Reshaping an antibody Fv against a Brassicaceae LYR protein

A tyrosine on one of the target's helices lay against the third heavy-chain loop of the starting antibody, in a mostly helical site mixing hydrophobic and charged side chains. The target was a Complex 1 LYR protein domain-containing protein from Brassicaceae. All the structures and binding outcomes described here came from computational prediction, and none was measured.

Target sequence: MVSKSQVLSLCRSLLRTGRQYNDYNIRSYVKRRTLDGFRMNKSLTDPSKVNEAYAEGKAQLEVAERVLKVYLAYPPKTKNIMELKLQ

Starting Fv: VH: EVQLVESGGGLVQPGGSLRLSCAASGFTIRSHPTHWVRQAPGKGLEWVAYIDTFFRETYYADSVKGRFTISADTSKNTAYLQMNSLRAEDTAVYYCARGLGGAFFPFAGMAYWGQGTLVTVSS VL: DIQMTQSPSSLSASVGDRVTITCRASQSINIFLAWYQQKPGKAPKLLIYSAALLQSGVPSRFSGSRSGTDFTLTISSLQPEDFATYYCQQTDLGLSYTFGQGTKVEIK

In silico complex, binder last:
């Protein structure tokens, strides 16, 4: 049985993982999809459908976390002073 | 035990139409975008189309835009490729595929493939 | 659409050889490149995703790497079952999921 606390923890983990990508498009995509997905699944009351959505979200989080490890091992190009000032 | 099974291939004349199906099991297509990829005889792989039923987005390769329509019926867990105005160069084995990730993280490669269905466009 | 250029288009090698295949993207795709193996009459099989992550069940003799927009698939010691065609594919957001043209690996 999946609890409300578990669902909220999954949502936070997805958002936290997405924020670690230095690429704006990836950060924006993961943030938008996580928030929209949580909102769209918020009204689910059938325990079997809630369990399915949770298991799927957890599987996708695991993929995102594995990919993040490689992304961080291939660090983005060294930022320069102009990039930092323009942000 | 994720499985994808294509069907609907066959022989069709130029200018004709054909509808392919991709029946999924072991997962729901609601949370996993479906891709179509084709391979002409003796040629390489060509990505064709993508549908995300959760976020209601579709994308097409330029070579098929305006002629092909990807759709899905989540109640049947099946995606479709409607192919209109078919040309000889559309002759190929058509695969459906699913990524390692899903609609929330679609950047990982296509880990699950069907066995393909042959479409032959010939007069 | 983004272009993915593989080289070489074909190669001949002996069992035990180190084989290297390269793929160049026409623009930045970050690390979002996958490698596939395909044998005649069969669907492609995912080997590597995100440039360097080995898919479950794929032997450790396969590895991937990235330098900018250049990506490399390496087979450290070629085995008889590795004779196949290999494809790269870009999987970055907002771009088509374009494949390279393929590299056929044949036994010498």
């Amino acid at each position: 049985m999946v609890s409300k606390s578990q669902v909220l923890s999954l949502c936070r983990s997805l958002l936290r993982t997405g924020r670690q990508y230095n690429d704006y498009n990836i950060r924006s995509y993961v943030k938008r999809r996580t928030l929209d997905g949580f909102r769209m699944n918020k009204s689910l009351t059938d325990p079997s459908k809630v369990n399915e959505a949770y298991a799927e979200g957890k599987a996708q989080l695991e993929v995102a976390e594995r990919v993040l490890k490689v992304y961080l091992a291939y660090p983005p190009k060294t930022k320069n002073i102009m990039e930092l000032k323009l942000q | 035990e994720v499985q994808l099974v294509e069907s609907g291939g066959g022989l069709v004349q130029p200018g004709g139409s054909l509808r392919l199906s991709c029946a999924a099991s072991g997962f729901t297509i609601r949370s996993h975008p479906t891709h179509w990829v084709r391979q002409a005889p003796g040629k390489g792989l060509e990505w064709v189309a993508y549908i995300d039923t959760f976020f209601r987005e579709t994308y097409y390769a330029d070579s098929v835009k305006g002629r092909f329509t990807i759709s899905a019926d989540t109640s049947k867990n099946t995606a479709y490729l409607q192919m209109n105005s078919l040309r000889a160069e559309d002759t190929a084995v058509y695969y459906c595929a699913r990524g390692l990730g899903g609609a929330f993280f679609p950047f990982a490669g296509m880990a699950y493939w069907g066995q393909g269905t042959l479409v032959t466009v010939s007069s | 659409d983004i272009q993915m250029t593989q080289s070489p288009s074909s190669l001949s090698a002996s069992v035990g050889d180190r084989v290297t295949i390269t793929c160049r993207a026409s623009q930045s795709i970050n690390i979002f490149l996958a490698w596939y193996q395909q044998k005649p009459g069969k669907a492609p099989k995912l080997l590597i995703y995100s440039a360097a992550l080995l898919q479950s069940g794929v032997p450790s003799r396969f590895s991937g790497s990235r330098s900018g927009t250049d990506f490399t698939l390496t087979i450290s010691s070629l085995q008889p079952e590795d004779f196949a065609t290999y494809y790269c594919q870009q999987t970055d957001l907002g771009l088509s999921y374009t494949f390279g043209q393929g590299t056929k690996v044949e036994i010498k």

Heavy- and light-chain residues carry the prefixes H: and L:, and target residues have none. Numbering is sequential along each chain rather than by an antibody scheme. Each mutant was built on, and compared with, the best design so far, the incumbent.

The first mutant, H:F54D/H:F55L/H:L100F, was predicted to be neutral. In CDR-H2, H:Asp54 gave up the phenylalanine's packing on Gly37 and Met40, H:Leu55 lay on Arg32 and Arg33 instead of Arg33 and Asp36, and H:Glu57 lost its salt bridge to Arg33. In CDR-H3, H:Phe100 reached Val63, which leucine had only grazed. Gains and losses may have cancelled, and the starting design remained the incumbent.

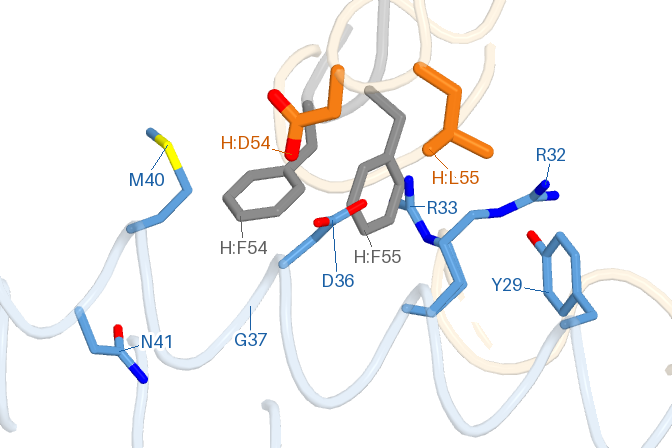
H:F55L and H:F54D near Arg33, Asp36, Gly37 and Met40, with old side chains in gray, new ones in orange and target residues in blue. Throughout, dashed lines are the polar contacts of just the one model drawn; a bond that most other predictions lack is treated as absent in the text.

L:Y49D left predicted affinity about the same. The framework tyrosine had hydrogen-bonded to Arg66 and rested on Val67. The shorter aspartate hardly reached Val67 and formed no salt bridge with Arg66, so the original contacts seemed dispensable.

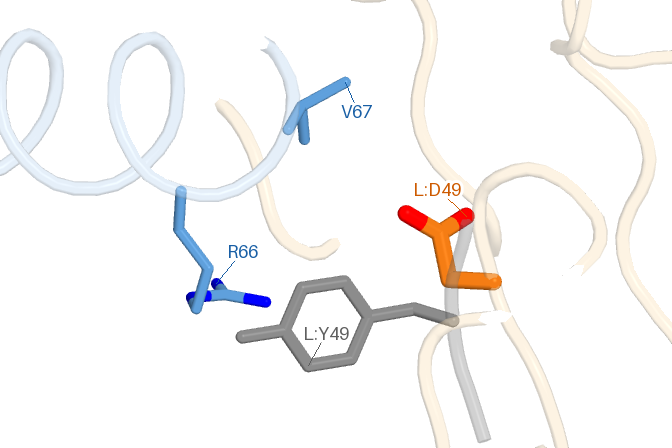
L:Y49D beside Arg66 and Val67.

With L:L53F, predicted binding was weaker. L:Leu53, in CDR-L2, had fitted against Arg66, Val67 and Val70. The mutant could not be placed reliably on the target, so it is only a guess that the rigid ring was too bulky for that helix face.

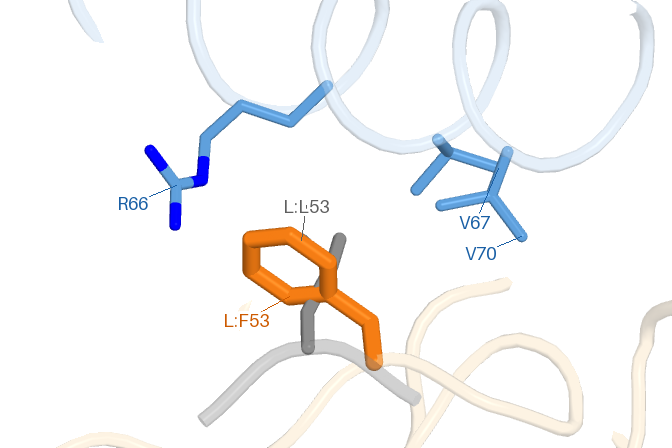
L:L53F with Arg66, Val67 and Val70.

H:F54R/L:N30R/L:Y49T brought no appreciable change in predicted binding. In CDR-L1, L:Arg30 replaced a hydrogen bond to Asp23 with a salt bridge and also lay against Ile26. H:Arg54 kept Met40 but left Gly37, while L:Thr49 made no lasting contact. The new charge pair gave no net advantage in this combination, and the mutant was set aside.

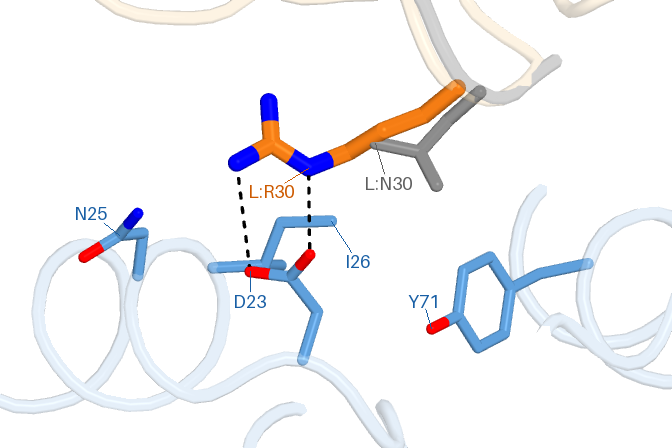
L:N30R near Asp23, Asn25, Ile26 and Tyr71.

H:P106Y was also predicted to be neutral. The new CDR-H3 tyrosine leaned on Tyr29 as the proline had, but the Fv shifted. H:Phe55 gained Tyr29 and Arg32, while H:His32 left Glu56 and H:Phe54 left Met40. The larger ring was apparently accommodated by trading contacts.

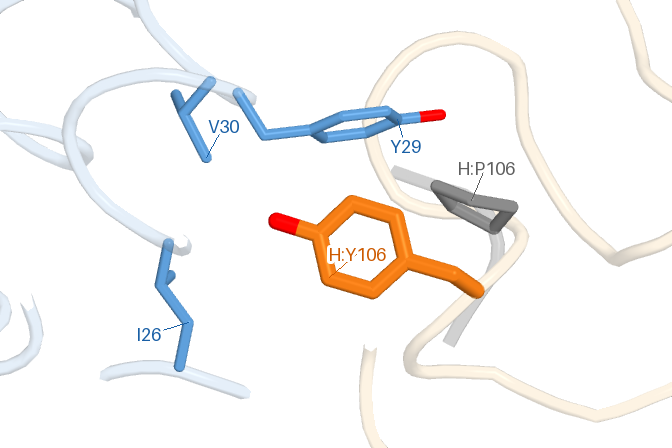
H:P106Y with Ile26, Tyr29 and Val30.

L:F32M was predicted to boost binding and became the incumbent. Both the old and new CDR-L1 side chains packed on Ile26. The gains appeared in the heavy chain, where H:Phe55 added Gly37 and Met40 and the H:Ala103 backbone hydrogen-bonded to Gln60. Flexible methionine may have let the whole Fv settle more closely while preserving the hydrophobic contact.

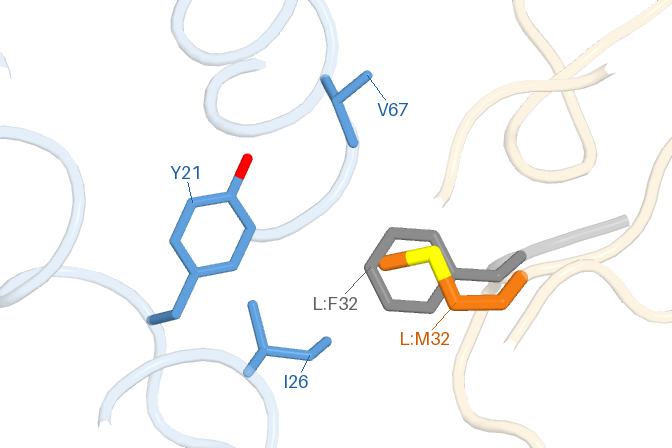
L:F32M among Tyr21, Ile26 and Val67.

H:F105Y produced a large predicted loss. H:Phe105 had occupied a hydrophobic pocket formed by Tyr21, Val30, Ala64 and Val67. No dependable binding geometry emerged for the tyrosine, but a hydroxyl would plausibly have been both crowded and costly to bury there.

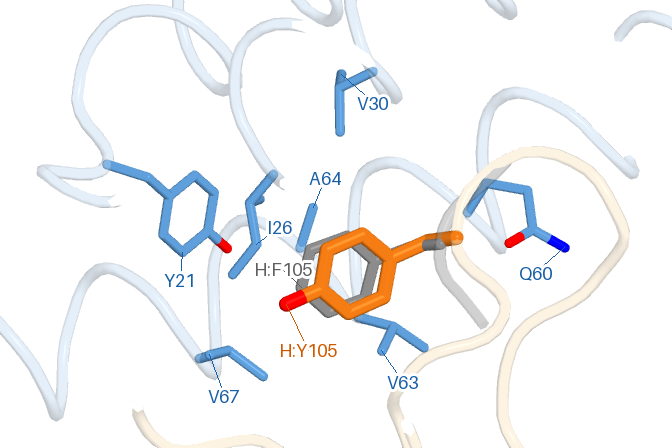
H:F105Y with Tyr21, Val30, Ala64 and Val67.

Predicted affinity rose with H:A103K, which was carried forward. This CDR-H3 position hydrogen-bonded to Tyr29 and Gln60 through its backbone both before and after. The lysine side chain found no partner, and H:Phe105 lost a backbone bond to Gln60, so the contacts did not explain the gain.

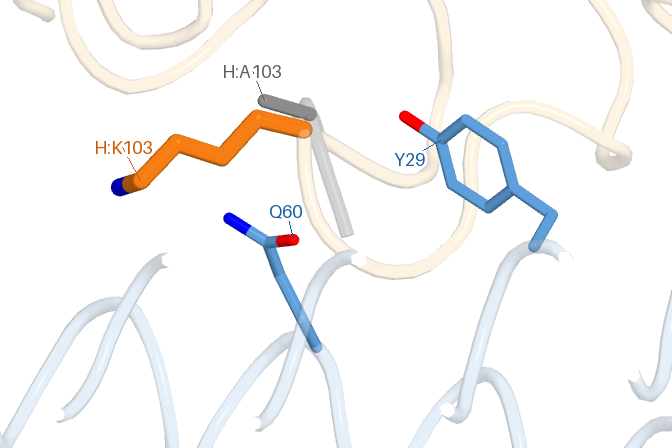
H:A103K beside Tyr29 and Gln60.

For H:F55L/H:E57D/H:F104L, predicted affinity fell sharply. H:Leu55 kept only Arg33, losing Asp36, Gly37 and Met40. H:Asp57 retained the salt bridge to Arg33 but not the one to Arg32. H:Leu104 picked up Leu14 but gave up Thr34, Gly37 and Gly57. Glycines leave flat patches on a helix that broad rings cover well, and removing both rings probably cost that fit, although no single mutation could be blamed from this mutant.

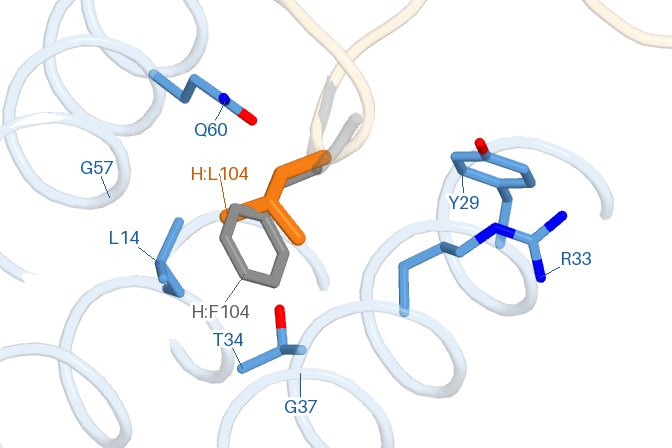
H:F104L with Leu14, Arg33, Thr34, Gly37, Gly57 and Gln60.

H:F107H was predicted to be strongly deleterious. The CDR-H3 phenylalanine had spanned Ile26 and Tyr29, whereas histidine held only Tyr29. A smaller, more polar ring was probably a poor cover for the isoleucine, and a new hydrogen bond from L:Arg66 to the Tyr74 backbone did not compensate.

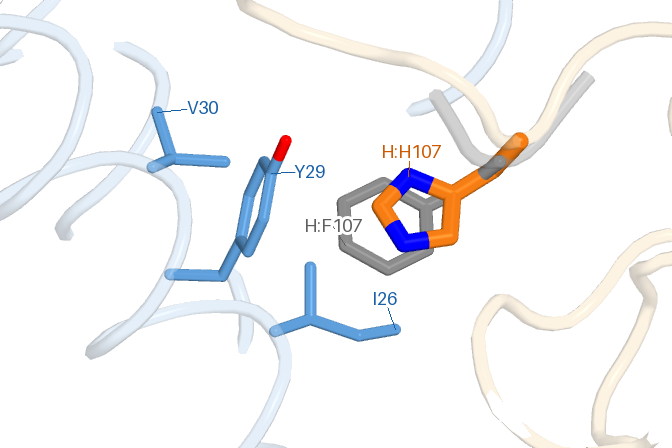
H:F107H against Ile26, Tyr29 and Val30.

H:F54K/L:I31T/L:L53F was predicted to diminish binding greatly. The original residues had all made packing contacts: H:Phe54 with Gly37, Met40 and Asn41, L:Ile31 with Val70, Tyr71 and Tyr74, and L:Leu53 with Arg66, Val67 and Val70. The mutant's placement was too uncertain to interpret. L:L53F had already been unfavorable alone, and the share of the other mutations remained unknown.

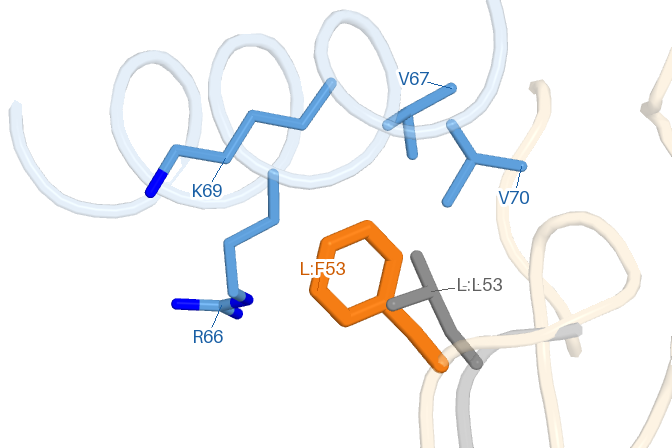
L:L53F near Arg66, Val67, Lys69 and Val70.

H:F55Y gave a predicted loss. The tyrosine still covered Arg33, Gly37 and Met40 and added a hydrogen bond to the Arg33 backbone, but it lost Asp36. The new bond may not have repaid the cost of stripping water from the hydroxyl.

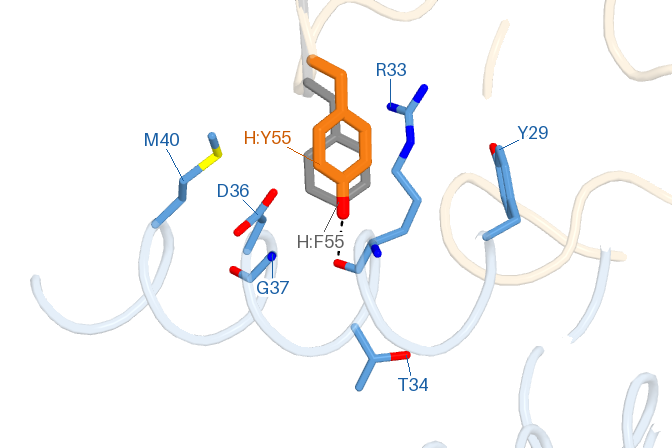
H:F55Y with Arg33, Asp36, Gly37 and Met40.

Predicted binding was also weaker with H:G102I. The CDR-H3 glycine had only brushed Gln60, and isoleucine added packing on Val63. Nearby, however, the H:Lys103 backbone exchanged Tyr29 for Arg33, H:Phe104 left Gly37, and H:Ser31 lost its backbone bond to Gln60. A branched residue in place of flexible glycine probably reshaped the loop.

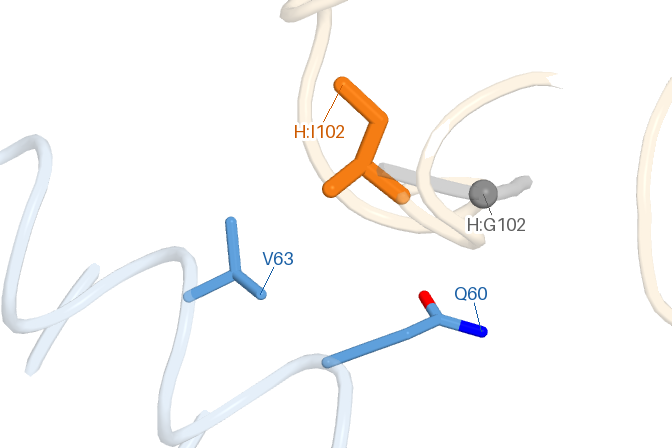
H:G102I beside Gln60 and Val63.

H:T28P/H:E57D/L:D92Y was predicted to be beneficial and became the incumbent. In CDR-L3, L:Asp92 had hydrogen-bonded to Asn25 while sitting close to the like charge of Asp23. L:Tyr92 removed that pairing, hydrogen-bonded to both residues, and packed on them and on Ile26. In CDR-H1, H:Pro28 met Glu52, where threonine had only skimmed Glu56, and H:Arg30 gained a salt bridge to Glu52. H:Asp57 again held Arg33 without Arg32, and light-chain packing on Tyr74 was lost. Relief of repulsion was an attractive explanation, but no mutant separated it from the heavy-chain changes.

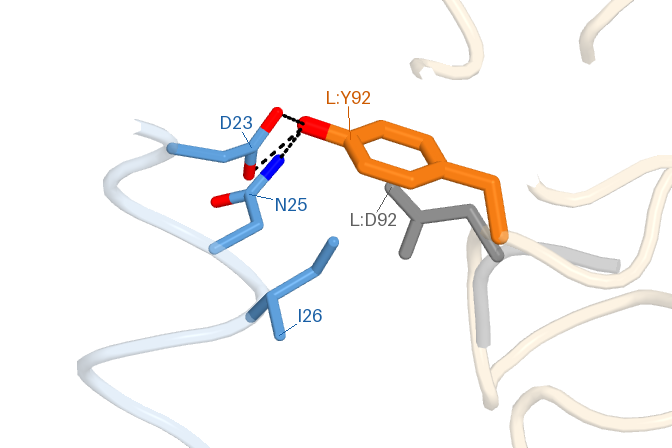
L:D92Y with Asp23, Asn25 and Ile26.

Predicted affinity fell with H:P106T. Threonine hydrogen-bonded to Tyr29 instead of packing on it, the H:Lys103 backbone switched from Tyr29 to Arg33, and the H:Arg30 salt bridge to Glu52 disappeared. Since tyrosine had been tolerated here, the position seemed to need a ring against Tyr29 more than proline specifically.

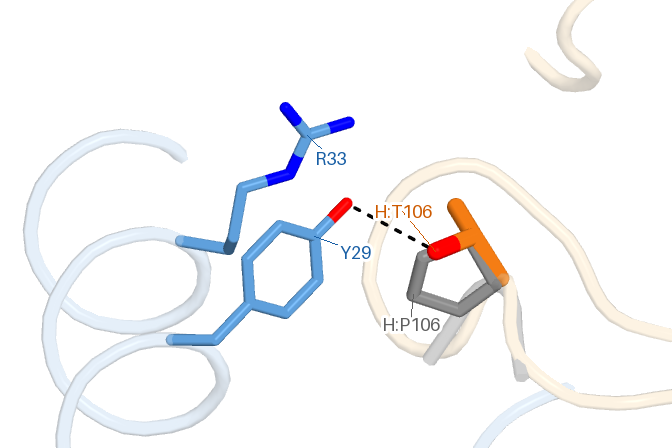
H:P106T near Tyr29 and Arg33.

H:K103Y was predicted to be deleterious. The backbone bonds to Tyr29 and Gln60 survived and the tyrosine added a hydrogen bond to Asn41, while H:Ser31 lost its bond to Gln60. These changes did not clearly explain why lysine outperformed tyrosine, as it had alanine.

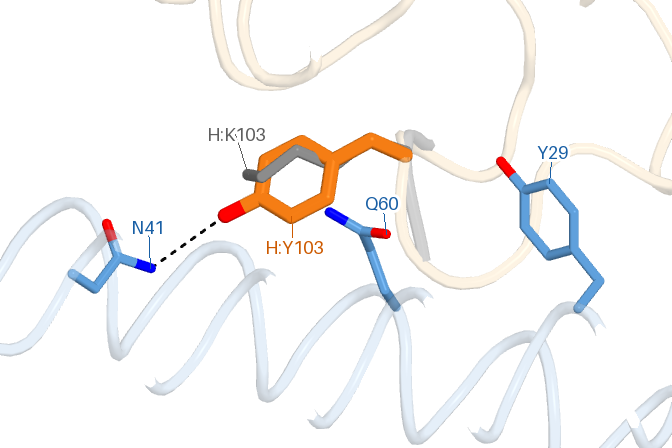
H:K103Y with Tyr29, Asn41 and Gln60.

H:F104L, this time alone, was predicted to diminish binding. Leucine kept Arg33 and Gln60, including the backbone hydrogen bond, but no longer covered Thr34, Gly37 or Gly57. This supported the idea that the ring's breadth mattered, and suggested that this mutation had contributed to the predicted loss of H:F55L/H:E57D/H:F104L.

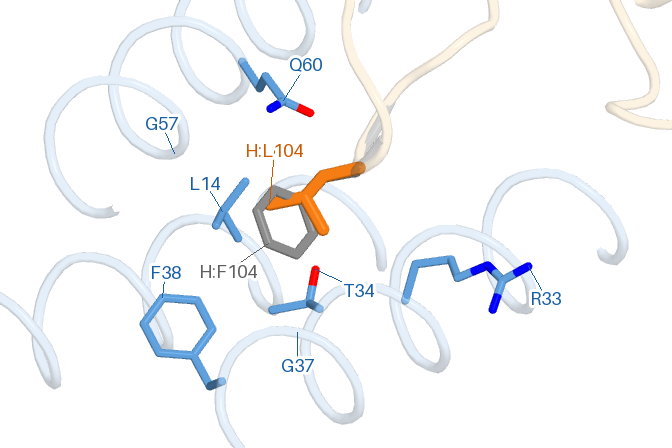
H:F104L among Arg33, Thr34, Gly37, Gly57 and Gln60.

With H:F105I, predicted binding was much weaker. Phenylalanine had touched Tyr21, Val30, Val63, Ala64 and Val67, but isoleucine reached only Ala64, and H:Phe107 exchanged Tyr29 for Val30. Taken with the tyrosine mutant, this suggested a pocket that needed a full-sized ring with no polar tip.

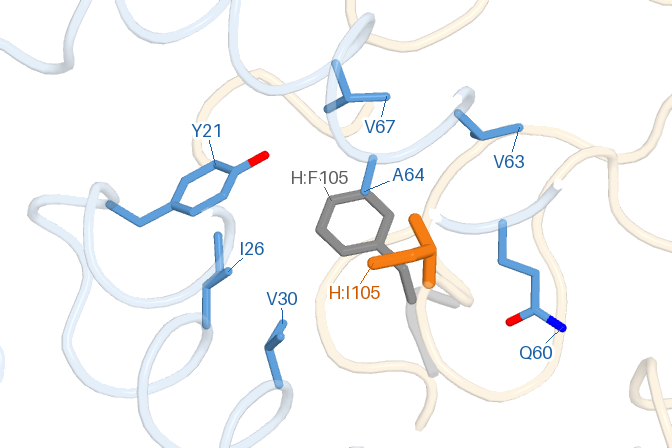
H:F105I with Tyr21, Val30, Val63, Ala64 and Val67.

The best design overall carried H:T28P/H:E57D/H:A103K/L:F32M/L:D92Y. Its predicted binding was far stronger than that of the starting Fv, although confidence in the modelled interface was only moderate.

Final Fv: VH: EVQLVESGGGLVQPGGSLRLSCAASGFPIRSHPTHWVRQAPGKGLEWVAYIDTFFRDTYYADSVKGRFTISADTSKNTAYLQMNSLRAEDTAVYYCARGLGGKFFPFAGMAYWGQGTLVTVSS VL: DIQMTQSPSSLSASVGDRVTITCRASQSINIMLAWYQQKPGKAPKLLIYSAALLQSGVPSRFSGSRSGTDFTLTISSLQPEDFATYYCQQTYLGLSYTFGQGTKVEIK

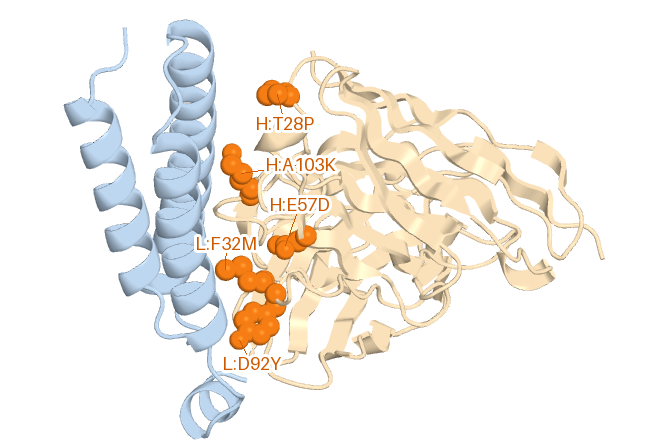
The final complex, with the target in pale blue, the Fv in pale orange and the side chains that differ from the start as orange spheres.

The predictions favored an interface carried by the phenylalanines of CDR-H3: H:Phe104 across Thr34, Gly37 and Gly57, H:Phe105 in the pocket between Tyr21, Val30 and Val67, and H:Phe107 over Ile26 and Tyr29. Around them, they preferred glycine at H:102, lysine at H:103, a ring against Tyr29 at H:106, and phenylalanine over tyrosine at H:55. In the light chain they favored adaptable aliphatic side chains, with methionine at L:32 on Ile26 and leucine at L:53 on Val67 and Val70. Tyrosine at L:92 beside Asp23, proline at H:28 and aspartate at H:57 facing Arg33 were favored only as a set, while L:49 and, in combinations, H:54 tolerated change. The changes to avoid were shrinking the central rings or making them polar, putting a branched residue at H:102, enlarging L:53, and trading snug packing for an extra hydrogen bond.